# Side-chain changes in a nanobody against an AraC effector-binding domain

The target is an AraC effector-binding domain-containing protein from Gammaproteobacteria.

Target sequence: MKEQILETIKAYGFAVRTNNTDEVDPANAKIGELWQGFYEQAFPKLTPDSKVYGVYTNYESDFTGDFDVIACTNALTDNTMDDLVETNIEAGKYLTFSAQGELPQAVIDLWGEVWAYFNAPDCPHTRTYTTDFELYKGETEVEIAIAIQ

Starting nanobody, numbered sequentially along the chain: EVQLVESGGGVVQPGGSLRLSCAASGFTISKYVMSWVRQAPGKGPEWVSSIMPGTDYTLYADSVKGRFTISRDNSKNTLYLQMNSLRPEDTALYYCARDSGGGSGLAAFGGYDHSSQGTLVTVSS

Co-folded model of the target and the binder:
């Protein structure tokens, strides 16, 4: 894992408001359907320079409250889709975790590492819950960046 | 090879208690969302409870809050469900699952990627 300072990243995509209680229950989960919609509507309109993000933002509190999830990209050939929203990954300090492997297992495993790191009693970092994001760097490479103080 | 093996089901009277166990092999249980799921006769699967990776943060369906307690023992790589104040409507096949569902810190590809075969809990007078 690696600390880095990022400038604001503007992105466009589709959003849902959810929480972890809903997402651990398949009958109420919304994130899978969000990504299906992104794949169907936005993915054909990506450019070779487009990056694909999963953004977690507008936290009510922390991971125990409600938050927005936005399946999005920094560049589209066409932005005329219904319900397309604009979001910012906020400038600031991030702790970045990386994994390589088949999706979705690689990102599932990587989130487990993130959770274990920040929930350790002696964790030296504090999450700010501004914006957090996944960056999908290809078919087998993913990063998770967590906003920190 | 990922495997989940449950035990502890049986027949109990209303108001009674049972403790279910789920032994995991092939992965570290504390690094995943782990869930208990039940399926009553003639019904679809119903999520019961989950424990989040790396923490003791636990989540419960409304129907079991205050009666059921999920826990894990990392040294034994084992998940537990303590079921108290059991009711006839708790009668179901109970199984444990590694949850790959969505949420903050969860992958976008929801569902259970591995599950046990299940143990029957019957609550009857």
């Amino acid at each position: 894992m690696k600390e880095q300072i990022l400038e604001t990243i503007k992105a466009y995509g589709f959003a849902v408001r959810t929480n972890n209680t809903d997402e651990v229950d398949p009958a109420n989960a919304k994130i899978g359907e969000l990504w299906q919609g992104f794949y169907e509507q936005a993915f054909p309109k990506l450019t070779p320079d487009s990056k694909v993000y999963g953004v977690y933002t507008n936290y009510e509190s922390d991971f125990t409250g409600d938050f927005d999830v936005i399946a999005c990209t920094n560049a589209l050939t066409d932005n005329t889709m219904d319900d397309l929203v604009e979001t910012n990954i906020e400038a600031g300090k991030y702790l970045t975790f990386s994994a390589q492997g088949e999706l979705p297992q690689a990102v599932i495993d990587l989130w487990g590492e993130v959770w274990a790191y920040f929930n350790a009693p002696d964790c030296p970092h504090t999450r700010t819950y501004t914006t957090d994001f996944e960056l999908y760097k290809g078919e087998t490479e993913v990063e998770i960046a967590i906003a920190i103080q | 090879e990922v495997q989940l093996v449950e035990s502890g089901g049986g027949v109990v009277q209303p108001g009674g208690s049972l403790r279910l166990s789920c032994a995991a092999s092939g992965f570290t249980i504390s690094k995943y969302v782990m869930s208990w799921v039940r399926q009553a006769p003639g019904k679809g699967p119903e999520w019961v409870s989950s424990i989040m990776p790396g923490t003791d943060y636990t989540l419960y369906a409304d129907s079991v809050k205050g009666r059921f307690t999920i826990s894990r023992d990392n040294s034994k790589n084992t998940l537990y469900l303590q079921m108290n104040s059991l009711r006839p409507e708790d009668t179901a096949l109970y199984y444990c699952a590694r949850d790959s569902g969505g949420g903050s810190g969860l992958a976008a590809f929801g569902g259970y990627d591995h599950s046990s075969q299940g143990t029957l809990v019957t609550v009857s007078s």

All structures and binding outcomes here are computed predictions, not measurements.

## P53→F and R98→H

The first design combines P53→F in the binder's second binding loop, CDR2, with R98→H at the base of CDR3, and computed binding goes down sharply. In the starting nanobody, P53 rests against target W115, while R98 only grazes target Q105. The variant has no reliable pose, so neither change can be singled out. The starting nanobody remains the reference.

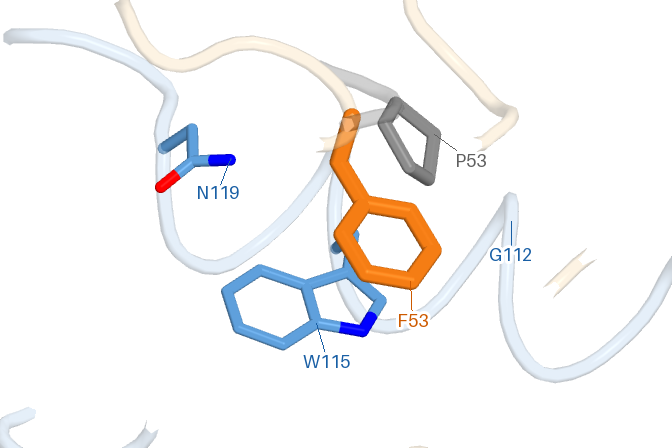
P53→F beside target G112, W115 and N119, with the old side chain gray, the new one orange and target residues blue. Each close-up shows one of several predicted models, with close polar atoms joined by dashes; a bond that most other predictions lack is treated as absent in the text.

## G102→R and F109→L

Making G102→R and F109→L in CDR3 is predicted to weaken binding. Arginine presses against target E23, which glycine only brushed. Leucine gives up the phenylalanine's contact with target P104 and meets target G32, W35 and Q36 instead. Binder A107 picks up P104, but binder D99 and S100 lose target V24 and I108, respectively. The loop appears to rearrange at a cost that its new contacts do not repay.

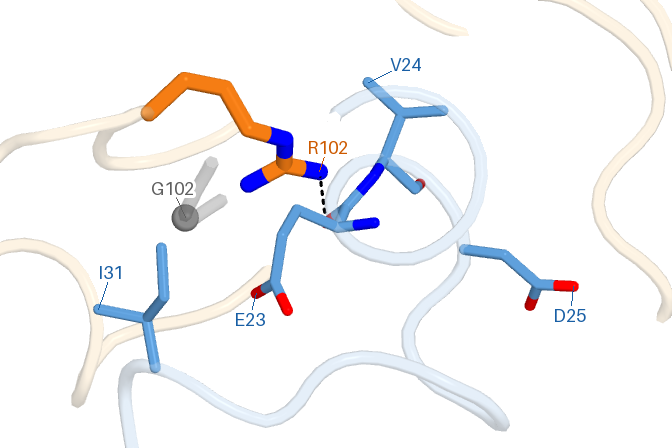
G102→R with target E23, V24, D25 and I31.

## F109→Y

With F109→Y alone, predicted affinity is essentially unchanged. Both rings lie against target P104, and the added hydroxyl seems to bring nothing useful. The reference keeps phenylalanine.

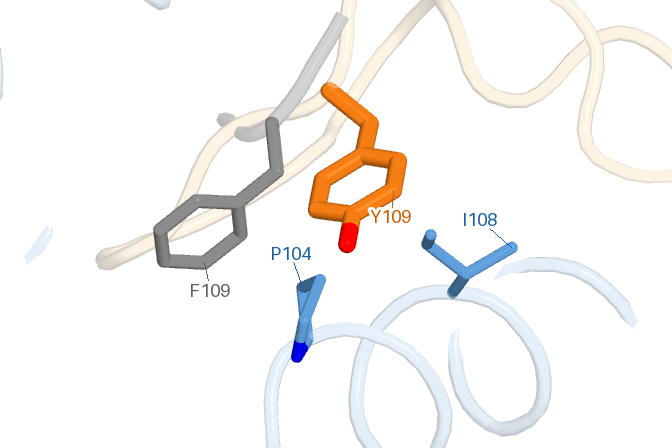
F109→Y near target P104 and I108.

## G105→W

The CDR3 change G105→W makes the modelled interface deteriorate severely. Glycine sits at the edge of contact with target Y56 and W111, and the tryptophan variant cannot be placed with confidence. There may be no room for a large ring here, or the loop may need a backbone shape that glycine adopts most easily.

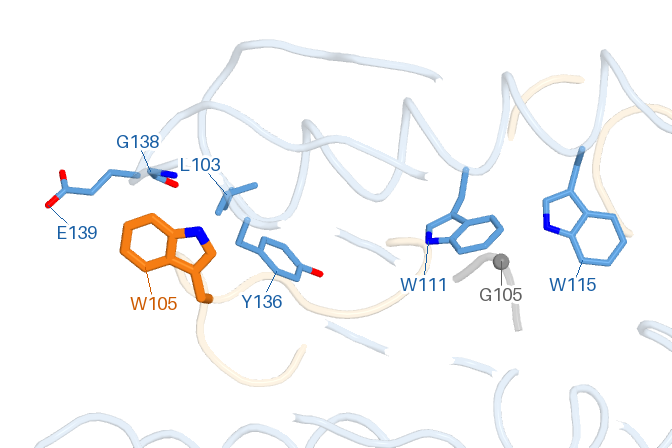
G105→W laid onto the reference pose, near target L103, W111, W115 and Y136.

## A107→V and Y112→V

Predicted affinity decreases when CDR3 takes A107→V and Y112→V. Binder A107 has no steady partner, and valine there only skims target I31 and G32. Meanwhile, replacing binder Y112 removes its packing against target P26, and binder D99 loses target V24. Aromatic rings often pair well with proline, so losing the tyrosine is a plausible cost, though either change could contribute.

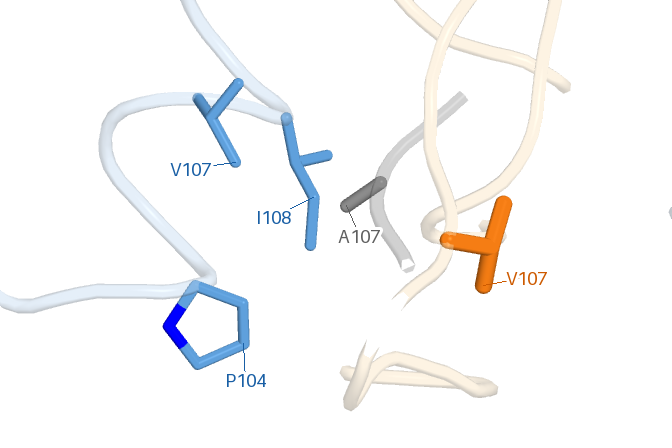
A107→V with target P104, V107 and I108.

## L106→W

L106→W, in the middle of CDR3, lowers computed binding. Leucine lightly touches target Y56 and E134, whereas tryptophan makes only a glancing contact with target W35. The larger side chain gains no firm packing, but such faint contacts do not really explain the decline.

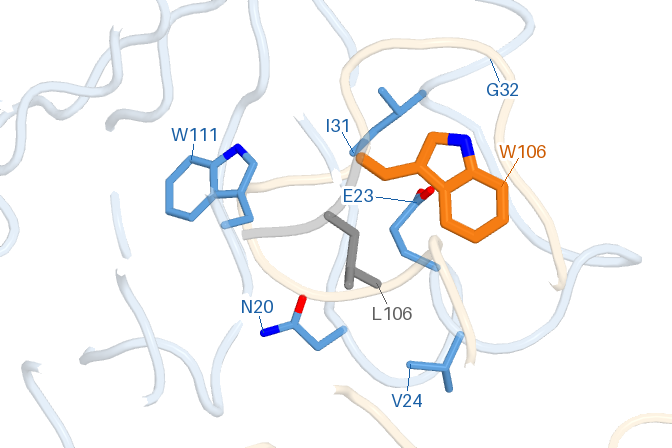
L106→W amid target N20, E23, V24, I31, G32 and W111.

## L106→F and Y112→M

Together, L106→F and Y112→M are predicted to weaken binding. Phenylalanine trades leucine's light contacts for packing against target L103, P104, V107 and Y136, and methionine retains the contact with target P26. This looks chemically attractive, so the contacts leave the result unexplained. Touching more hydrophobic surface does not guarantee a better prediction.

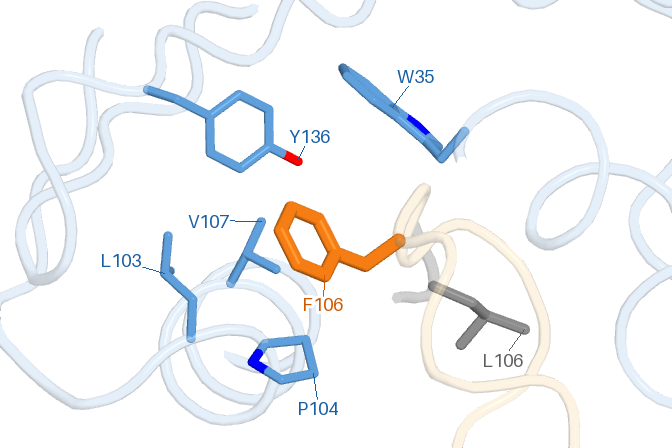
L106→F, with the old binder laid onto the new pose, near target L103, P104, V107 and Y136.

## R98→H and F109→L

Pairing R98→H with F109→L sends computed binding down steeply. In the reference, R98 grazes target Q105 and F109 leans on target P104; the variant has no dependable pose. Both designs containing R98→H fare this way, suggesting that the arginine supports CDR3's shape, although it is never changed alone.

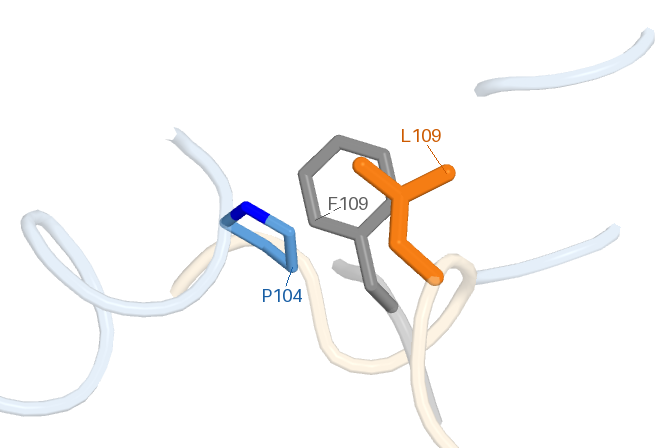
F109→L beside target P104.

## G54→S and S104→G

With G54→S in CDR2 and S104→G in CDR3, the modelled interface improves. Where binder G54 made only faint contacts, serine packs against target W115 and N119 and hydrogen-bonds to the backbone of target A116. Binder S104 only brushed target Y56, while glycine also approaches target N20, F67, W111 and W115. Binder K31 gains contact with target G112 as well.

The new serine may anchor one loop while glycine lets the other settle closer, but their contributions cannot be separated. This design becomes the reference.

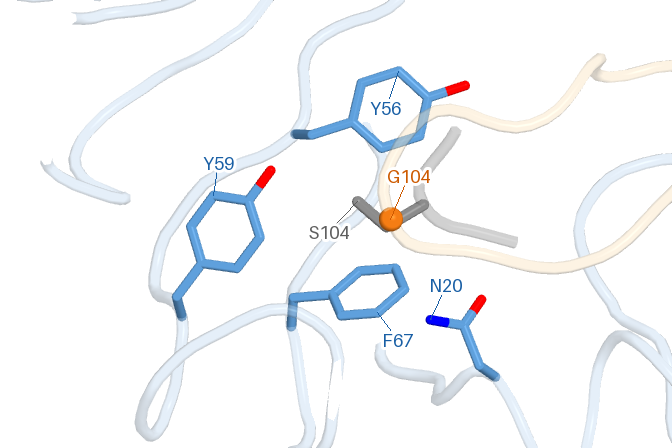
S104→G with target N20, Y56, Y59 and F67.

## Y57→Q and G105→R

Predicted affinity decreases greatly with Y57→Q in CDR2 and G105→R in CDR3. In the reference, binder Y57 lies against target F63 and T64, and binder G105 skims target Y56, W111 and E134. No trustworthy pose emerges for the variant. Lost aromatic packing and crowding at the glycine are both possible causes, the latter consistent with G105→W.

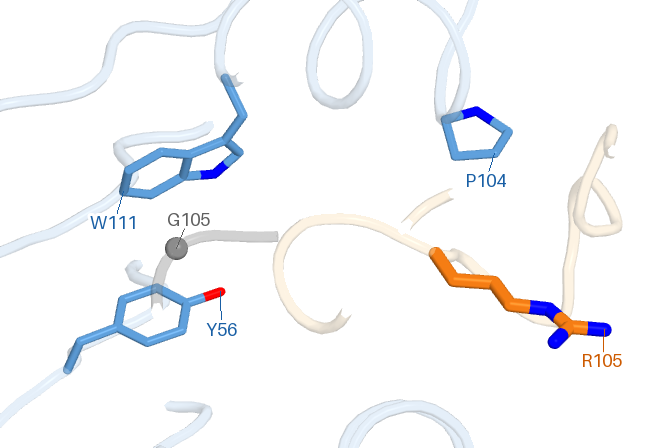
G105→R laid onto the reference pose, beside target Y56, P104 and W111.

## T55→G and G104→S

Combining T55→G in CDR2 with the reversal G104→S makes the modelled interface deteriorate. Threonine's packing against target W115 gives way to a faint contact with target N119. The restored serine still grazes target Y56, W111 and W115, but no longer N20 or F67. Binder S54 gains target F63 yet loses its hydrogen bond to target A116, suggesting that this bond depends on how the surrounding loops sit.

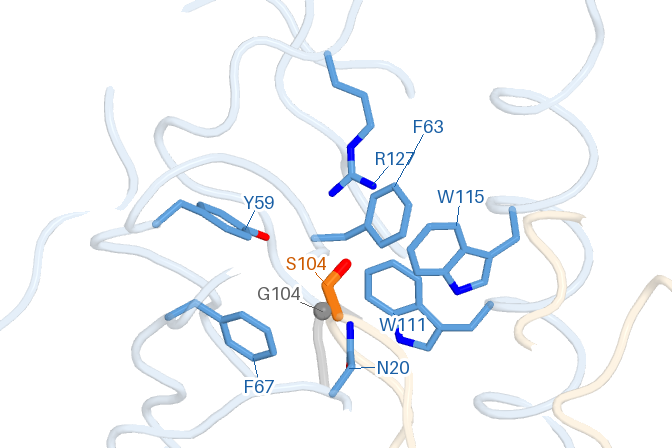
G104→S near target N20, F67, W111 and W115.

## Y57→I and A107→L

Y57→I with A107→L is predicted to weaken binding drastically. In the current reference, binder Y57 contacts target F63 and T64, and binder A107 now rests on target I108. The variant's placement is too uncertain to read. Branched isoleucine may be a poor substitute for a flat ring, and leucine may crowd the space that alanine occupies.

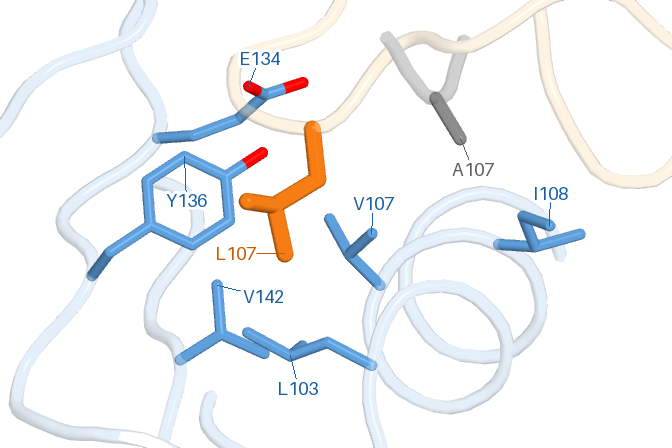
A107→L laid onto the reference pose, among target L103, V107, I108 and Y136.

## M52→F

Computed binding goes down sharply with the single CDR2 change M52→F. Phenylalanine keeps methionine's contacts with target N20 and W115 and adds target V24. However, binder S54 loses both its packing against target W115 and its hydrogen bond to target A116, and binder K31 loses target G112. The rigid ring probably displaces neighbours that flexible methionine accommodates.

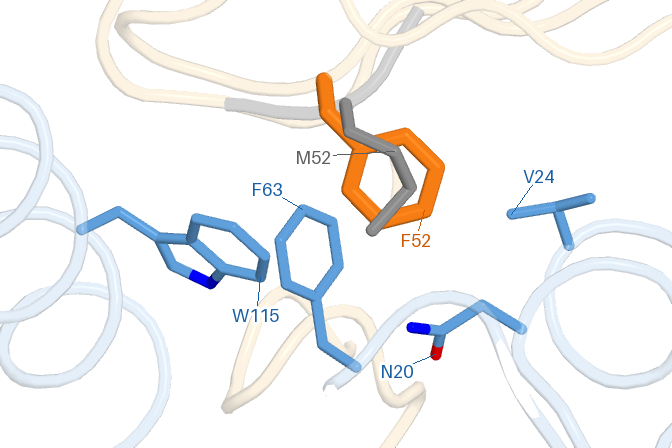
M52→F with target N20, V24, F63 and W115.

## K31→R

K31→R in CDR1 increases predicted affinity. Lysine packs against target G112, while arginine covers both G112 and A116, one turn apart on a target helix. Since the charge is unchanged, the gain likely comes from the broad, flat end of arginine lying over these small residues. The change is carried into the new reference.

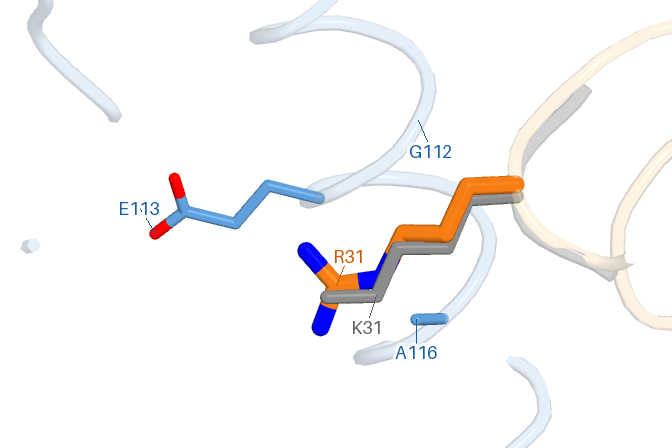
K31→R beside target G112, E113 and A116.

## G104→L and Y112→F

The modelled interface deteriorates with G104→L and Y112→F. Leucine packs against target W111, replacing glycine's light contacts with target N20, W111 and W115. Phenylalanine meets target P26 as tyrosine did. That preserved contact makes the leucine the likelier cause, perhaps by holding the loop away from the surface, but the pair does not isolate it.

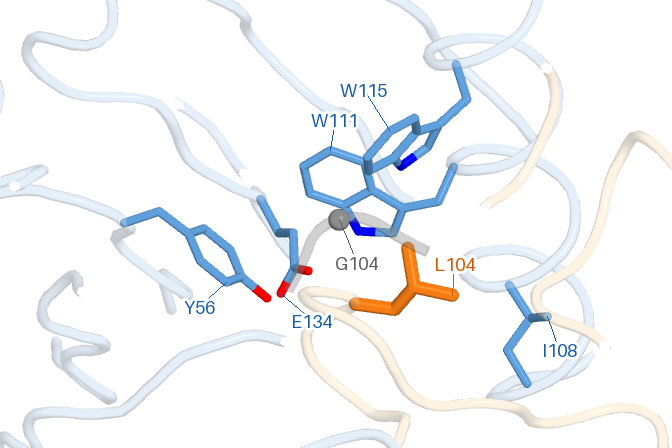
G104→L, with the old binder laid onto the new pose, near target Y56, W111 and W115.

## R31→F and A107→G

R31→F together with A107→G is predicted to strengthen binding. Phenylalanine covers target G112 and A116 as arginine did, suggesting that a flat surface matters more here than a positive charge. Binder A107 has no steady contact in this reference, whereas glycine brushes target I31 and G32, and binder D99 regains target V24. Either change may supply the gain, and both are kept.

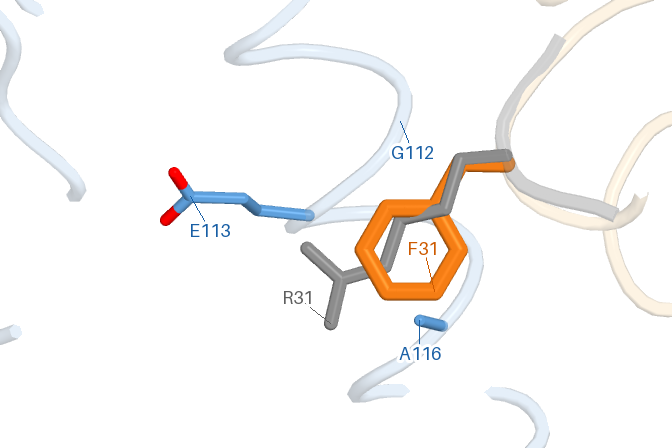
R31→F beside target G112, E113 and A116.

## The resulting design and what the target favors

The best design carries K31→F, G54→S, S104→G and A107→G. Its predicted affinity is far higher than that of the starting nanobody, and its interface is modelled with confidence.

Final sequence: EVQLVESGGGVVQPGGSLRLSCAASGFTISFYVMSWVRQAPGKGPEWVSSIMPSTDYTLYADSVKGRFTISRDNSKNTLYLQMNSLRPEDTALYYCARDSGGGGGLGAFGGYDHSSQGTLVTVSS

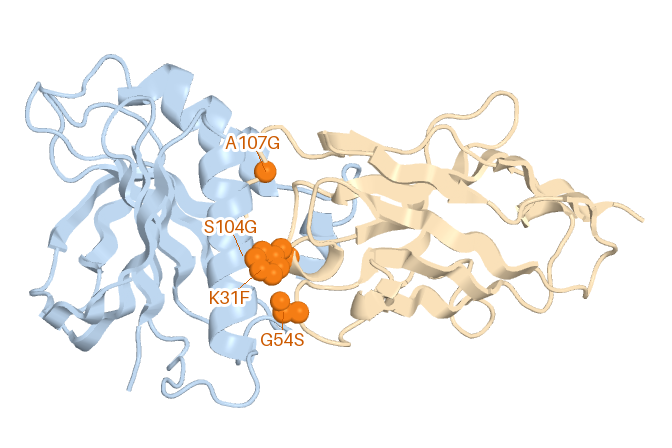
The whole final complex, with the target pale blue, the binder pale orange and side chains that differ from the start as orange spheres.

The predictions favor a close fit along the target helix bearing W115. A broad, flat side chain at binder position 31 covers target G112 and A116, and binder Y32 hydrogen-bonds to target D109. Binder M52, P53, S54 and T55 gather around W115, with flexible methionine preferred at 52 and a small hydrogen-bond donor apparently suiting 54.

Elsewhere, binder V33, W47, S50, L59 and D99 surround target V24, though their alternatives are untested. Rings appear worth keeping at binder 57, against target F63 and T64, and at binder 112, against target P26.

In CDR3, the predictions favor glycine at 104, 105 and 107, although the evidence at 104 and 107 comes from paired changes. Small residues may let the main chain do the work: the backbone of binder G103 hydrogen-bonds to target N20 and W115, and that of binder G105 to target Y56. The predictions argue against adding bulk to this stretch, putting aromatic rings at binder 52 or 106 and, more tentatively, replacing binder R98 with histidine.